# Mutating a minibinder against a DUF7668 domain-containing protein

The starting design is a 91-residue minibinder that rests its first helix and two loop segments on a DUF7668 domain-containing protein, possibly just one domain of it. All structures are computed, and each mutation's effect is inferred from prediction rather than measured.

Target: MNKIEVEKNEEEELPIPDLWRPTFKAIVNAFVQKNYELSSGINNVNPVLENTAEQIKEYIEDYGEVLIELPDETWNTSVYICYGNYWNVLIDLYTEGEGLSDLVLKAEVRENNTEYLFDIRMVYVP

Starting design: MSLKEKVLKAAEKLARFYSRIAERSGFPPEAAERARALSRLIEEIEDSEIPPLPEPDSRRFERPSVEISGGGEIRVRFRSLGLEVIRPYRN

Predicted starting complex, target first:
């Protein structure tokens, strides 16, 4: 069995592993369509709690720009770091008027047997 | 658009963002202070030439966009522009 291991370096912020990128693109595409609850489901992504979905909606609306699908440029700046039992993730978001925005998606990733499970925590300006 | 105009526009956007957040929910609790600090910064930029600096390369998990230090300083990082502005600030 060839499982690609994600580095567990608690000392360094690292670029997002290739194997996670399609999942983050799918999550942001859902947000572009204003589906903050991820109602259609995304493989290995836990349900977005109602309070979390409302927070995400409100922050994006209050930010006042139009969110766009993640371009490849985000992988040059988006990072993760190992936090013991999980990985903490920051994804730089893009908007139509700005390109790179001040908005960041915060997520957590955990191992579950041979897979990775994703939890969406917030969208915010850090 | 000039660099000054870009910074003013970005600062105004963040001030409105934090004002809306503070009015809506009051969370995070620092949102109201960030909005006030940004409004004061906007006035200073309008009244004088405050040179923005390139945003330093630093750790993402340790760096807020608006930082108000106990030493009387505000630091605003405009990620959308890759710039930061640092000014004296008193509550």
């Amino acid at each position: 069995m060839n499982k690609i291991e994600v580095e567990k370096n608690e000392e360094e912020e690292l670029p997002i592993p290739d194997l996670w990128r399609p999942t983050f693109k799918a999550i942001v595409n859902a947000f572009v369509q204003k589906n903050y609850e991820l109602s259609s489901g995304i493989n290995n992504v836990n349900p977005v709690l109602e309070n979390t979905a409302e927070q995400i909606k409100e922050y994006i609306e209050d930010y006042g720009e139009v969110l766009i699908e993640l371009p490849d440029e985000t992988w040059n700046t988006s990072v993760y770091i190992c936090y013991g039992n999980y990985w903490n993730v920051l994804i730089d978001l893009y908007t139509e008027g700005e390109g790179l925005s001040d908005l960041v998606l915060k997520a957590e990733v955990r191992e579950n047997n041979t897979e990775y499970l994703f939890d969406i925590r917030m969208v915010y300006v850090p | 658009m000039s660099l000054k105009e870009k910074v003013l526009k970005a600062a105004e956007k963040l001030a409105r963002f934090y004002s809306r957040i503070a009015e809506r929910s009051g969370f995070p609790p620092e949102a109201a202070e960030r909005a006030r600090a940004l409004s004061r910064l906007i006035e200073e930029i309008e009244d004088s030439e405050i040179p923005p600096l390139p945003e330093p390369d630093s750790r993402r998990f340790e760096r807020p966009s608006v930082e108000i230090s106990g030493g009387g300083e505000i630091r605003v990082r405009f990620r959308s522009l890759g710039l930061e502005v640092i000014r004296p600030y008193r509550n």

The binder's first helix lies against the target's helical stretch from E58 to Y63 and against V125, near the target's C-terminus. In the binder's loops, F61 lies across the target's strands, R60 and R79 pair with target D92, and S80 hydrogen-bonds to target D102. Every mutation is in the binder, and each mutant is built on and compared with the best design so far.

## K13A

What does alanine do here in the first helix? The predicted effect is strongly negative. The lysine packs against target Y63 and E65 and forms salt bridges with E65 and E98. Alanine has neither its reach nor its charge, and the mutant cannot be placed on the target with confidence.

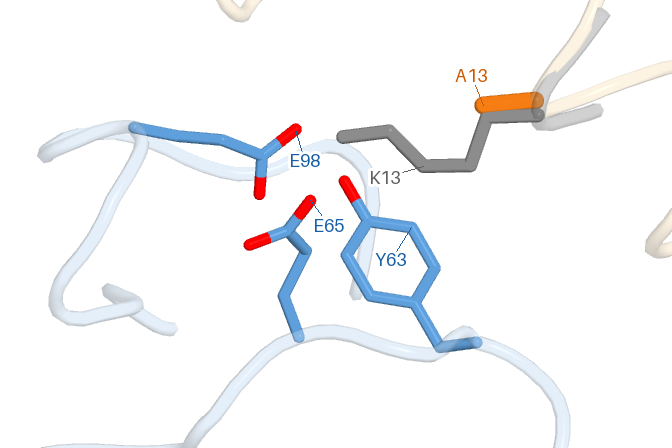
K13A beside target Y63, E65 and E98, with the old side chain gray, the new one orange and target residues blue. Each close-up shows one of several predicted models, with close polar atoms joined by dashes; the text goes by what most predictions agree on, which may be fewer bonds.

## P64A

How does alanine compare with this loop proline? It is far inferior by the score. Both only graze target P126, but binder R60 and F61 lose their backbone hydrogen bonds to target E13. Proline restricts the backbone, so it may hold this loop in shape.

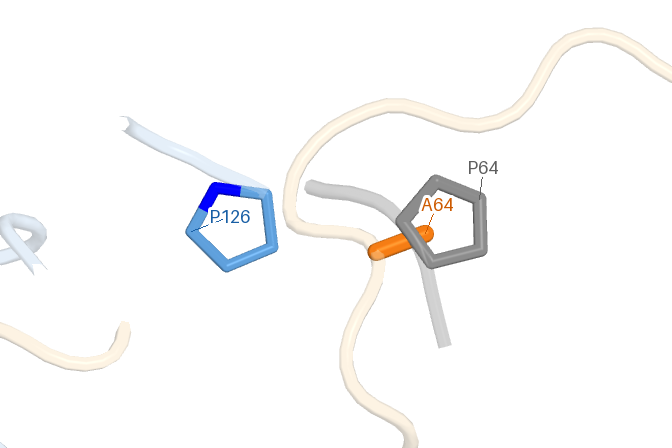
P64A beside target P126.

## P51H

What follows from histidine in the first strand? This mutant comes out ahead in the prediction, and P51H is carried forward. Neither residue touches the target steadily, so any benefit is probably indirect. Binder K13 gains a hydrogen bond to target Y63, and binder R59 a backbone one to target E13, while some packing is lost elsewhere.

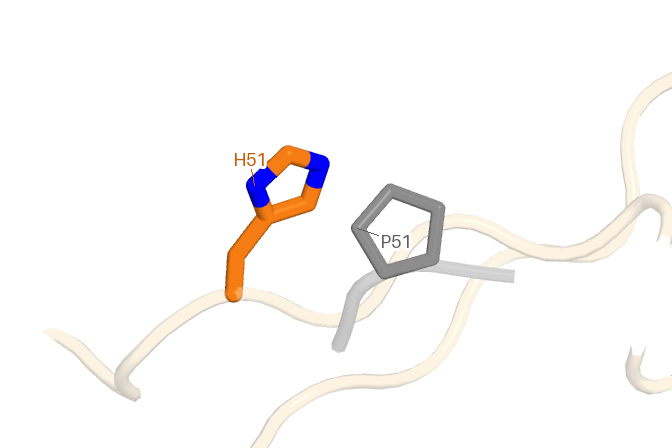
P51H, with the old binder laid onto the new pose and no target residue close enough to draw.

## S80Y

How does tyrosine fare at this loop position? It is expected to give a much weaker binder. Serine packs against target S101 and hydrogen-bonds to D102 through both side chain and backbone. Tyrosine touches target E98, L100 and D102 but loses those bonds, suggesting that a small polar residue fits better.

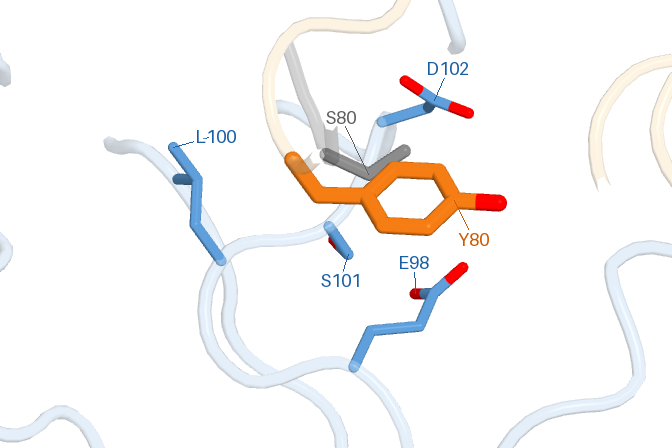
S80Y among target E98, L100, S101 and D102.

## G26D/P54E

What do two acidic loop residues bring? The prediction is essentially unchanged, and the pair is not kept. Neither position makes steady contact with the target, before or after.

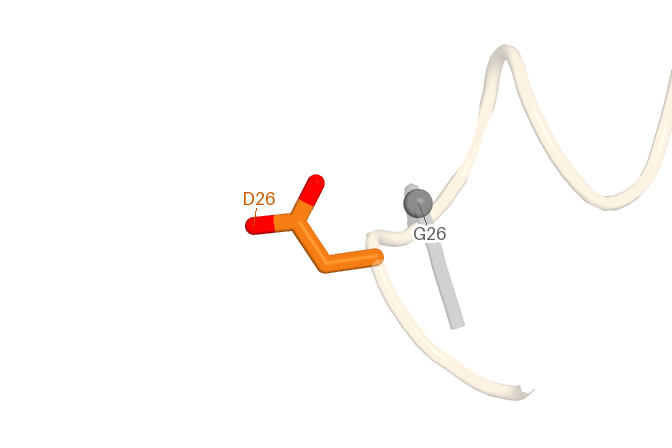
G26D, with no target residue near enough to draw.

## K13F/P28T

What happens with phenylalanine in the first helix and threonine in the following loop? The mutant falls far behind in the prediction. Phenylalanine still packs against target Y63 but gives up the hydrogen bond to it and the salt bridges to E65 and E98. Threonine loses proline's faint touch on target Y59. Lost charge would fit K13A too, although P28T may contribute.

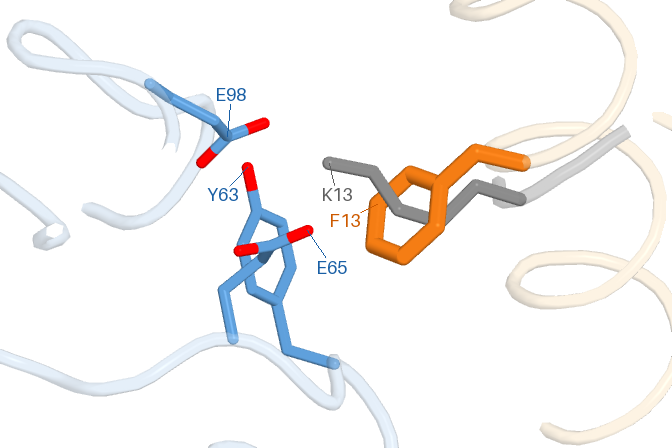
K13F beside target Y63, E65 and E98.

## F17Y/G26D

How does a helix tyrosine combine with the loop aspartate? The mutant is superior by the score, and both mutations join P51H in the best design so far. Tyrosine keeps phenylalanine's packing against target D62, Y63 and V125, drops Y59, and hydrogen-bonds to the V125 backbone. Binder Y18 and S25 gain hydrogen bonds to the target's P126 backbone and Y59, respectively. Binder D26 makes no steady contact, so the new hydroxyl is the likelier cause, though it is not tested alone.

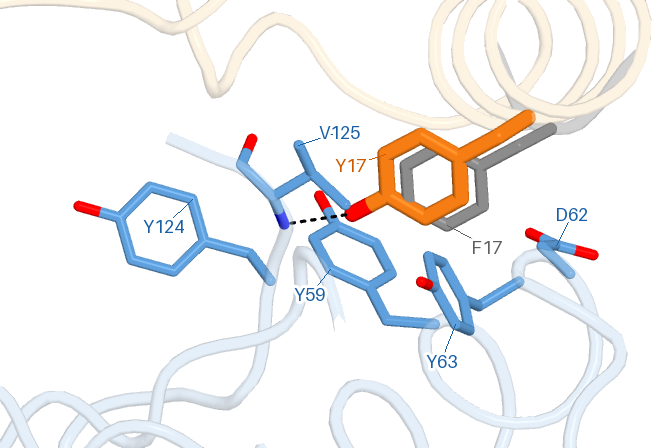
F17Y among target Y59, D62, Y63, Y124 and V125.

## S65M

What does methionine do in this loop? The predicted effect is negative. It keeps serine's backbone hydrogen bond with target P126 and adds packing against V125 and P126. However, binder P28 leaves target Y124 and binder R59 loses its backbone bond to target E13, so the extra bulk may disturb the wider fit.

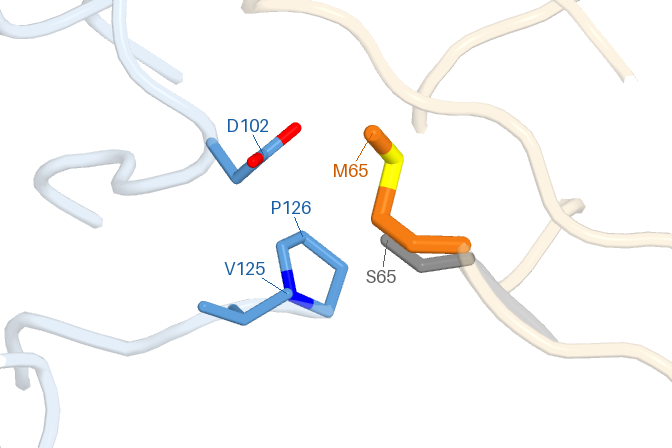
S65M near target D102, V125 and P126.

## F27K/F61R

How do basic residues compare with two loop phenylalanines? The mutant is expected to be a weaker binder. At 27, lysine loses the packing against target M122 and Y124 and the backbone bond to Y59. At 61, arginine gains a salt bridge with target D92 and still covers V79 and L90, but no longer packs against E13, Y80, I81, N88 or V89. Lost aromatic packing at either site could be responsible.

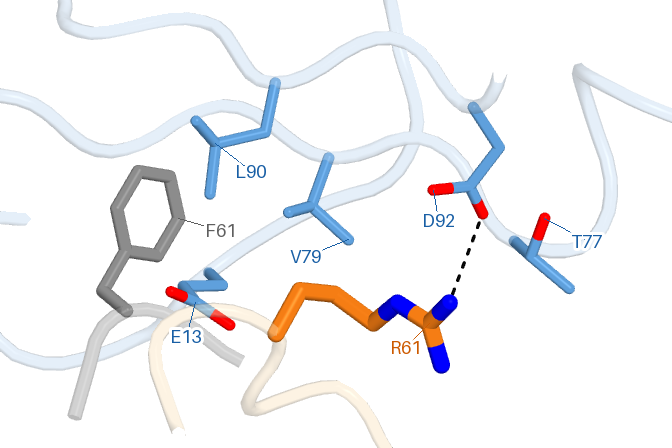
F61R near target E13, T77, V79, L90 and D92, with the old binder laid onto the new pose.

## I21V

What comes of shortening this helix residue? The mutant is level by the score and is not kept. Valine packs against target Y59 as isoleucine does, so the extra carbon seems dispensable.

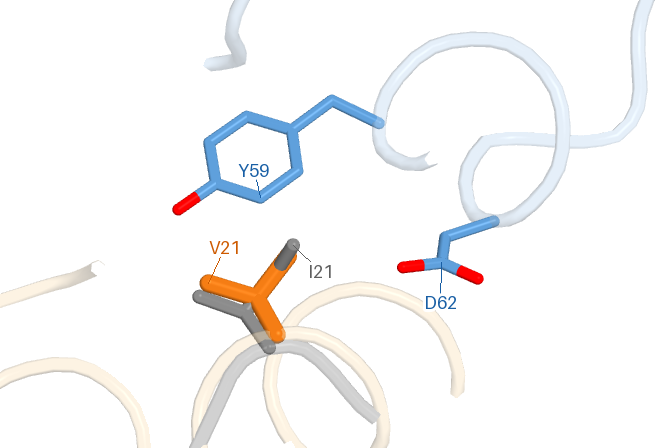
I21V beside target Y59 and D62.

## L14K

How does lysine fare in place of this helix leucine? It comes out behind in the prediction. It trades packing against target V125 for a salt bridge with D102, while binder S25 and F27 lose their hydrogen bonds to target Y59. The charge pair apparently does not repay these losses.

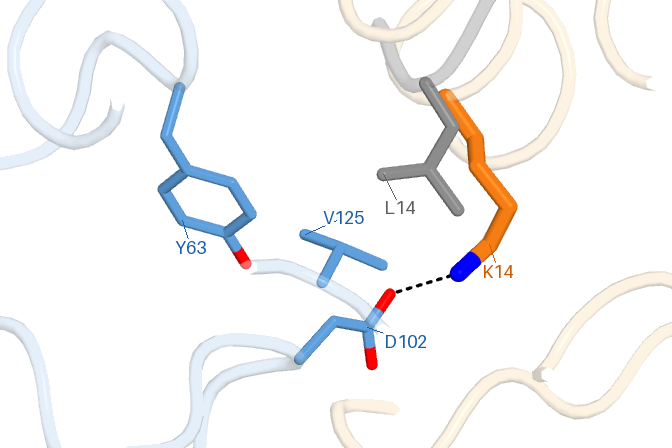
L14K near target Y63, D102 and V125.

## R20K

What about exchanging one basic helix residue for another? The predicted effect is neutral, and arginine stays. Both long, positive side chains lie against the target's acidic D62.

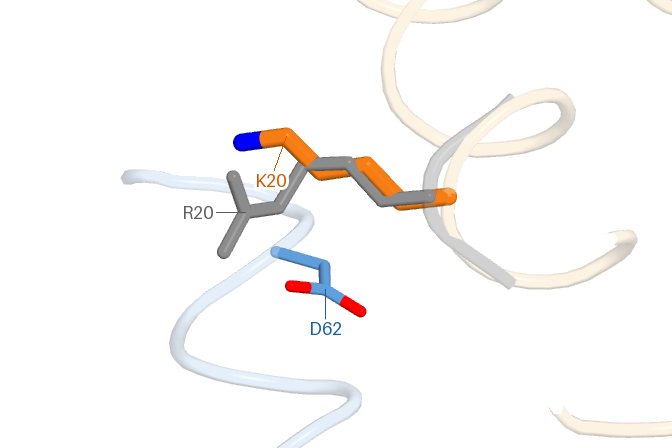
R20K beside target D62.

## L14F/P64D

What follows from phenylalanine in the helix and aspartate in the loop? The mutant is far inferior by the score. No reliable placement emerges, so what replaces leucine's contact with target V125 and proline's brush with P126 is unknown. Losing this proline is costly in P64A, so the phenylalanine cannot be singled out.

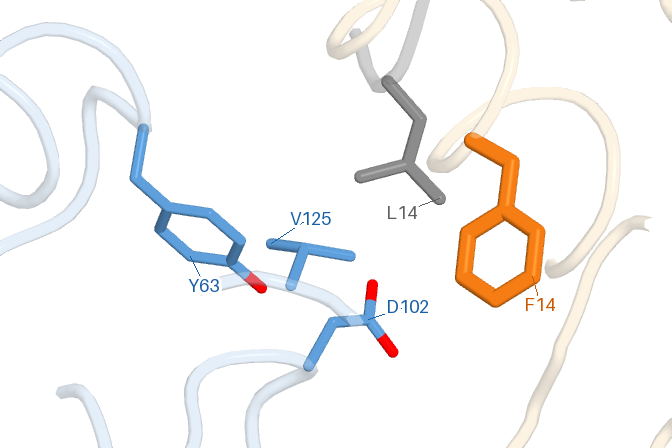
L14F near target Y63, D102 and V125.

## Y17K

How does lysine compare with the helix tyrosine? It is expected to make a much weaker binder. Lysine touches target Y59 and V125 but loses the packing against D62 and Y63 and the hydrogen bond to V125, and the binder shifts. A broad ring probably seats the helix in a way a flexible chain cannot.

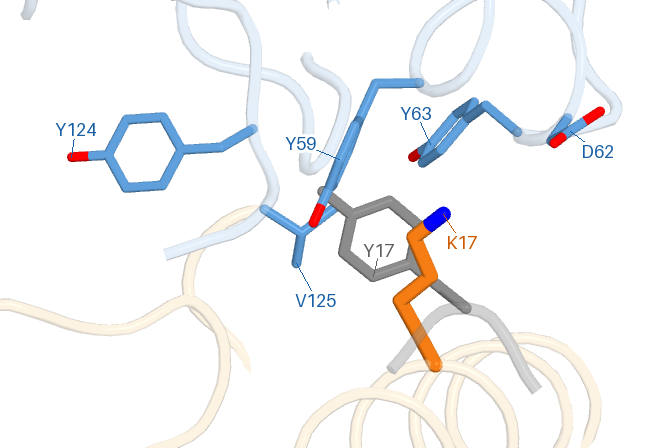
Y17K among target Y59, D62, Y63, Y124 and V125.

## L14W/R79I

What do two hydrophobic replacements, in helix and loop, bring? The predicted effect is negative. Tryptophan keeps leucine's contact with target V125 and also reaches D102. Isoleucine packs against target L100 and keeps the backbone bond to D102, but forfeits arginine's salt bridge with D92. The added bulk, the lost charge or both may be the cause.

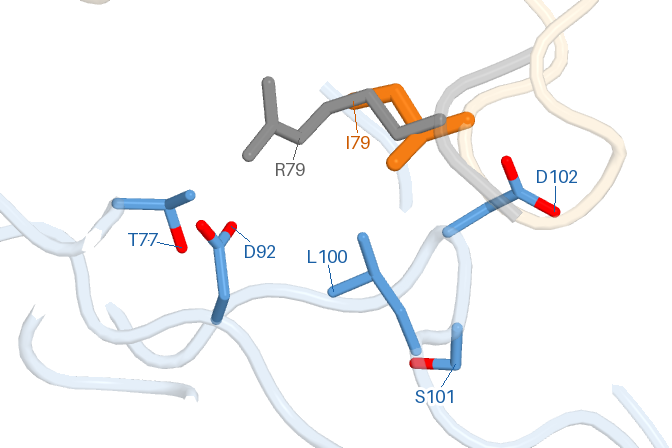
R79I near target T77, D92, L100, S101 and D102.

## Y17F/P64I

What happens with phenylalanine back in the helix and isoleucine in the loop? The mutant lands far behind in the prediction. Phenylalanine regains target Y59 but cannot hydrogen-bond to V125, and binder Y18, S25 and F27 also lose hydrogen bonds. Isoleucine, like proline, only skims target P126. The two effects cannot be separated, but every mutant lacking binder P64 fares much worse.

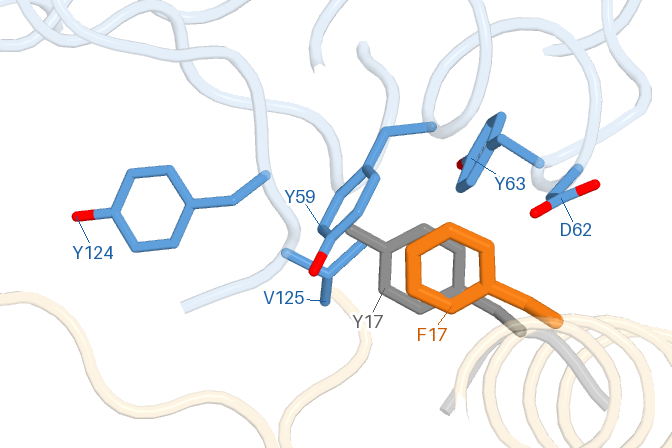
Y17F among target Y59, D62, Y63, Y124 and V125.

## I21A

What does a lone methyl group do at this helix position? The prediction holds about steady, and isoleucine stays. Alanine still touches target Y59, and binder R24 now packs there too, perhaps making up for the smaller side chain.

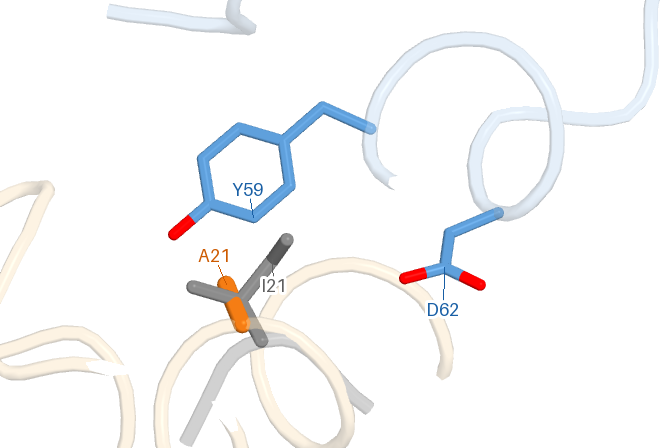
I21A beside target Y59 and D62.

## The final design

The best design overall is F17Y/G26D/P51H. It is far superior to the start by the score, and its interface is predicted with confidence.

Final design: MSLKEKVLKAAEKLARYYSRIAERSDFPPEAAERARALSRLIEEIEDSEIHPLPEPDSRRFERPSVEISGGGEIRVRFRSLGLEVIRPYRN

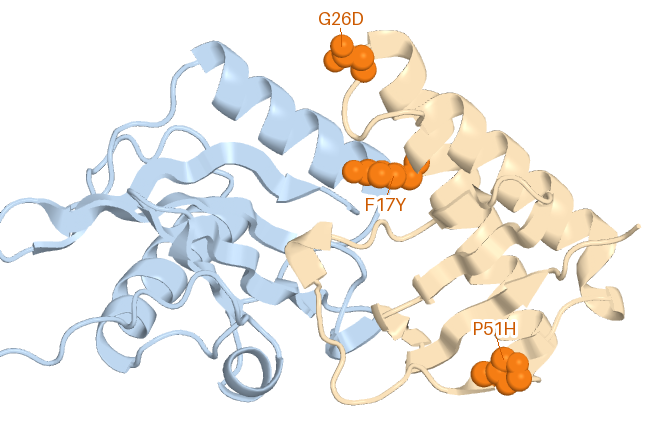
The final complex, with the target pale blue, the binder pale orange and side chains that differ from the start as orange spheres.

## What this target wants from a binder

Along the binder's first helix, the predictions favor lysine at 13 for target E65 and E98, leucine at 14 against target V125, and an aromatic ring at 17, probably best a tyrosine that can bond to the V125 backbone. Position 20 accepts arginine or lysine, and 21 accepts isoleucine, valine or alanine.

In the binder's loops, they favor proline at 64 and serine at 65 and 80. Phenylalanines at 27 and 61 cover the target's strands and arginine at 79 pairs with target D92, though the evidence for these comes from double mutants. Binder R24 and R60 also form salt bridges but are untested. Histidine is favored over proline at 51, despite making no steady contact.

The predictions argue against removing the charge at 13, putting lysine at 14 or 17, adding bulk at 65 or 80, and replacing the proline at 64. A new contact is no gain in itself when it comes at the cost of existing hydrogen bonds or packing.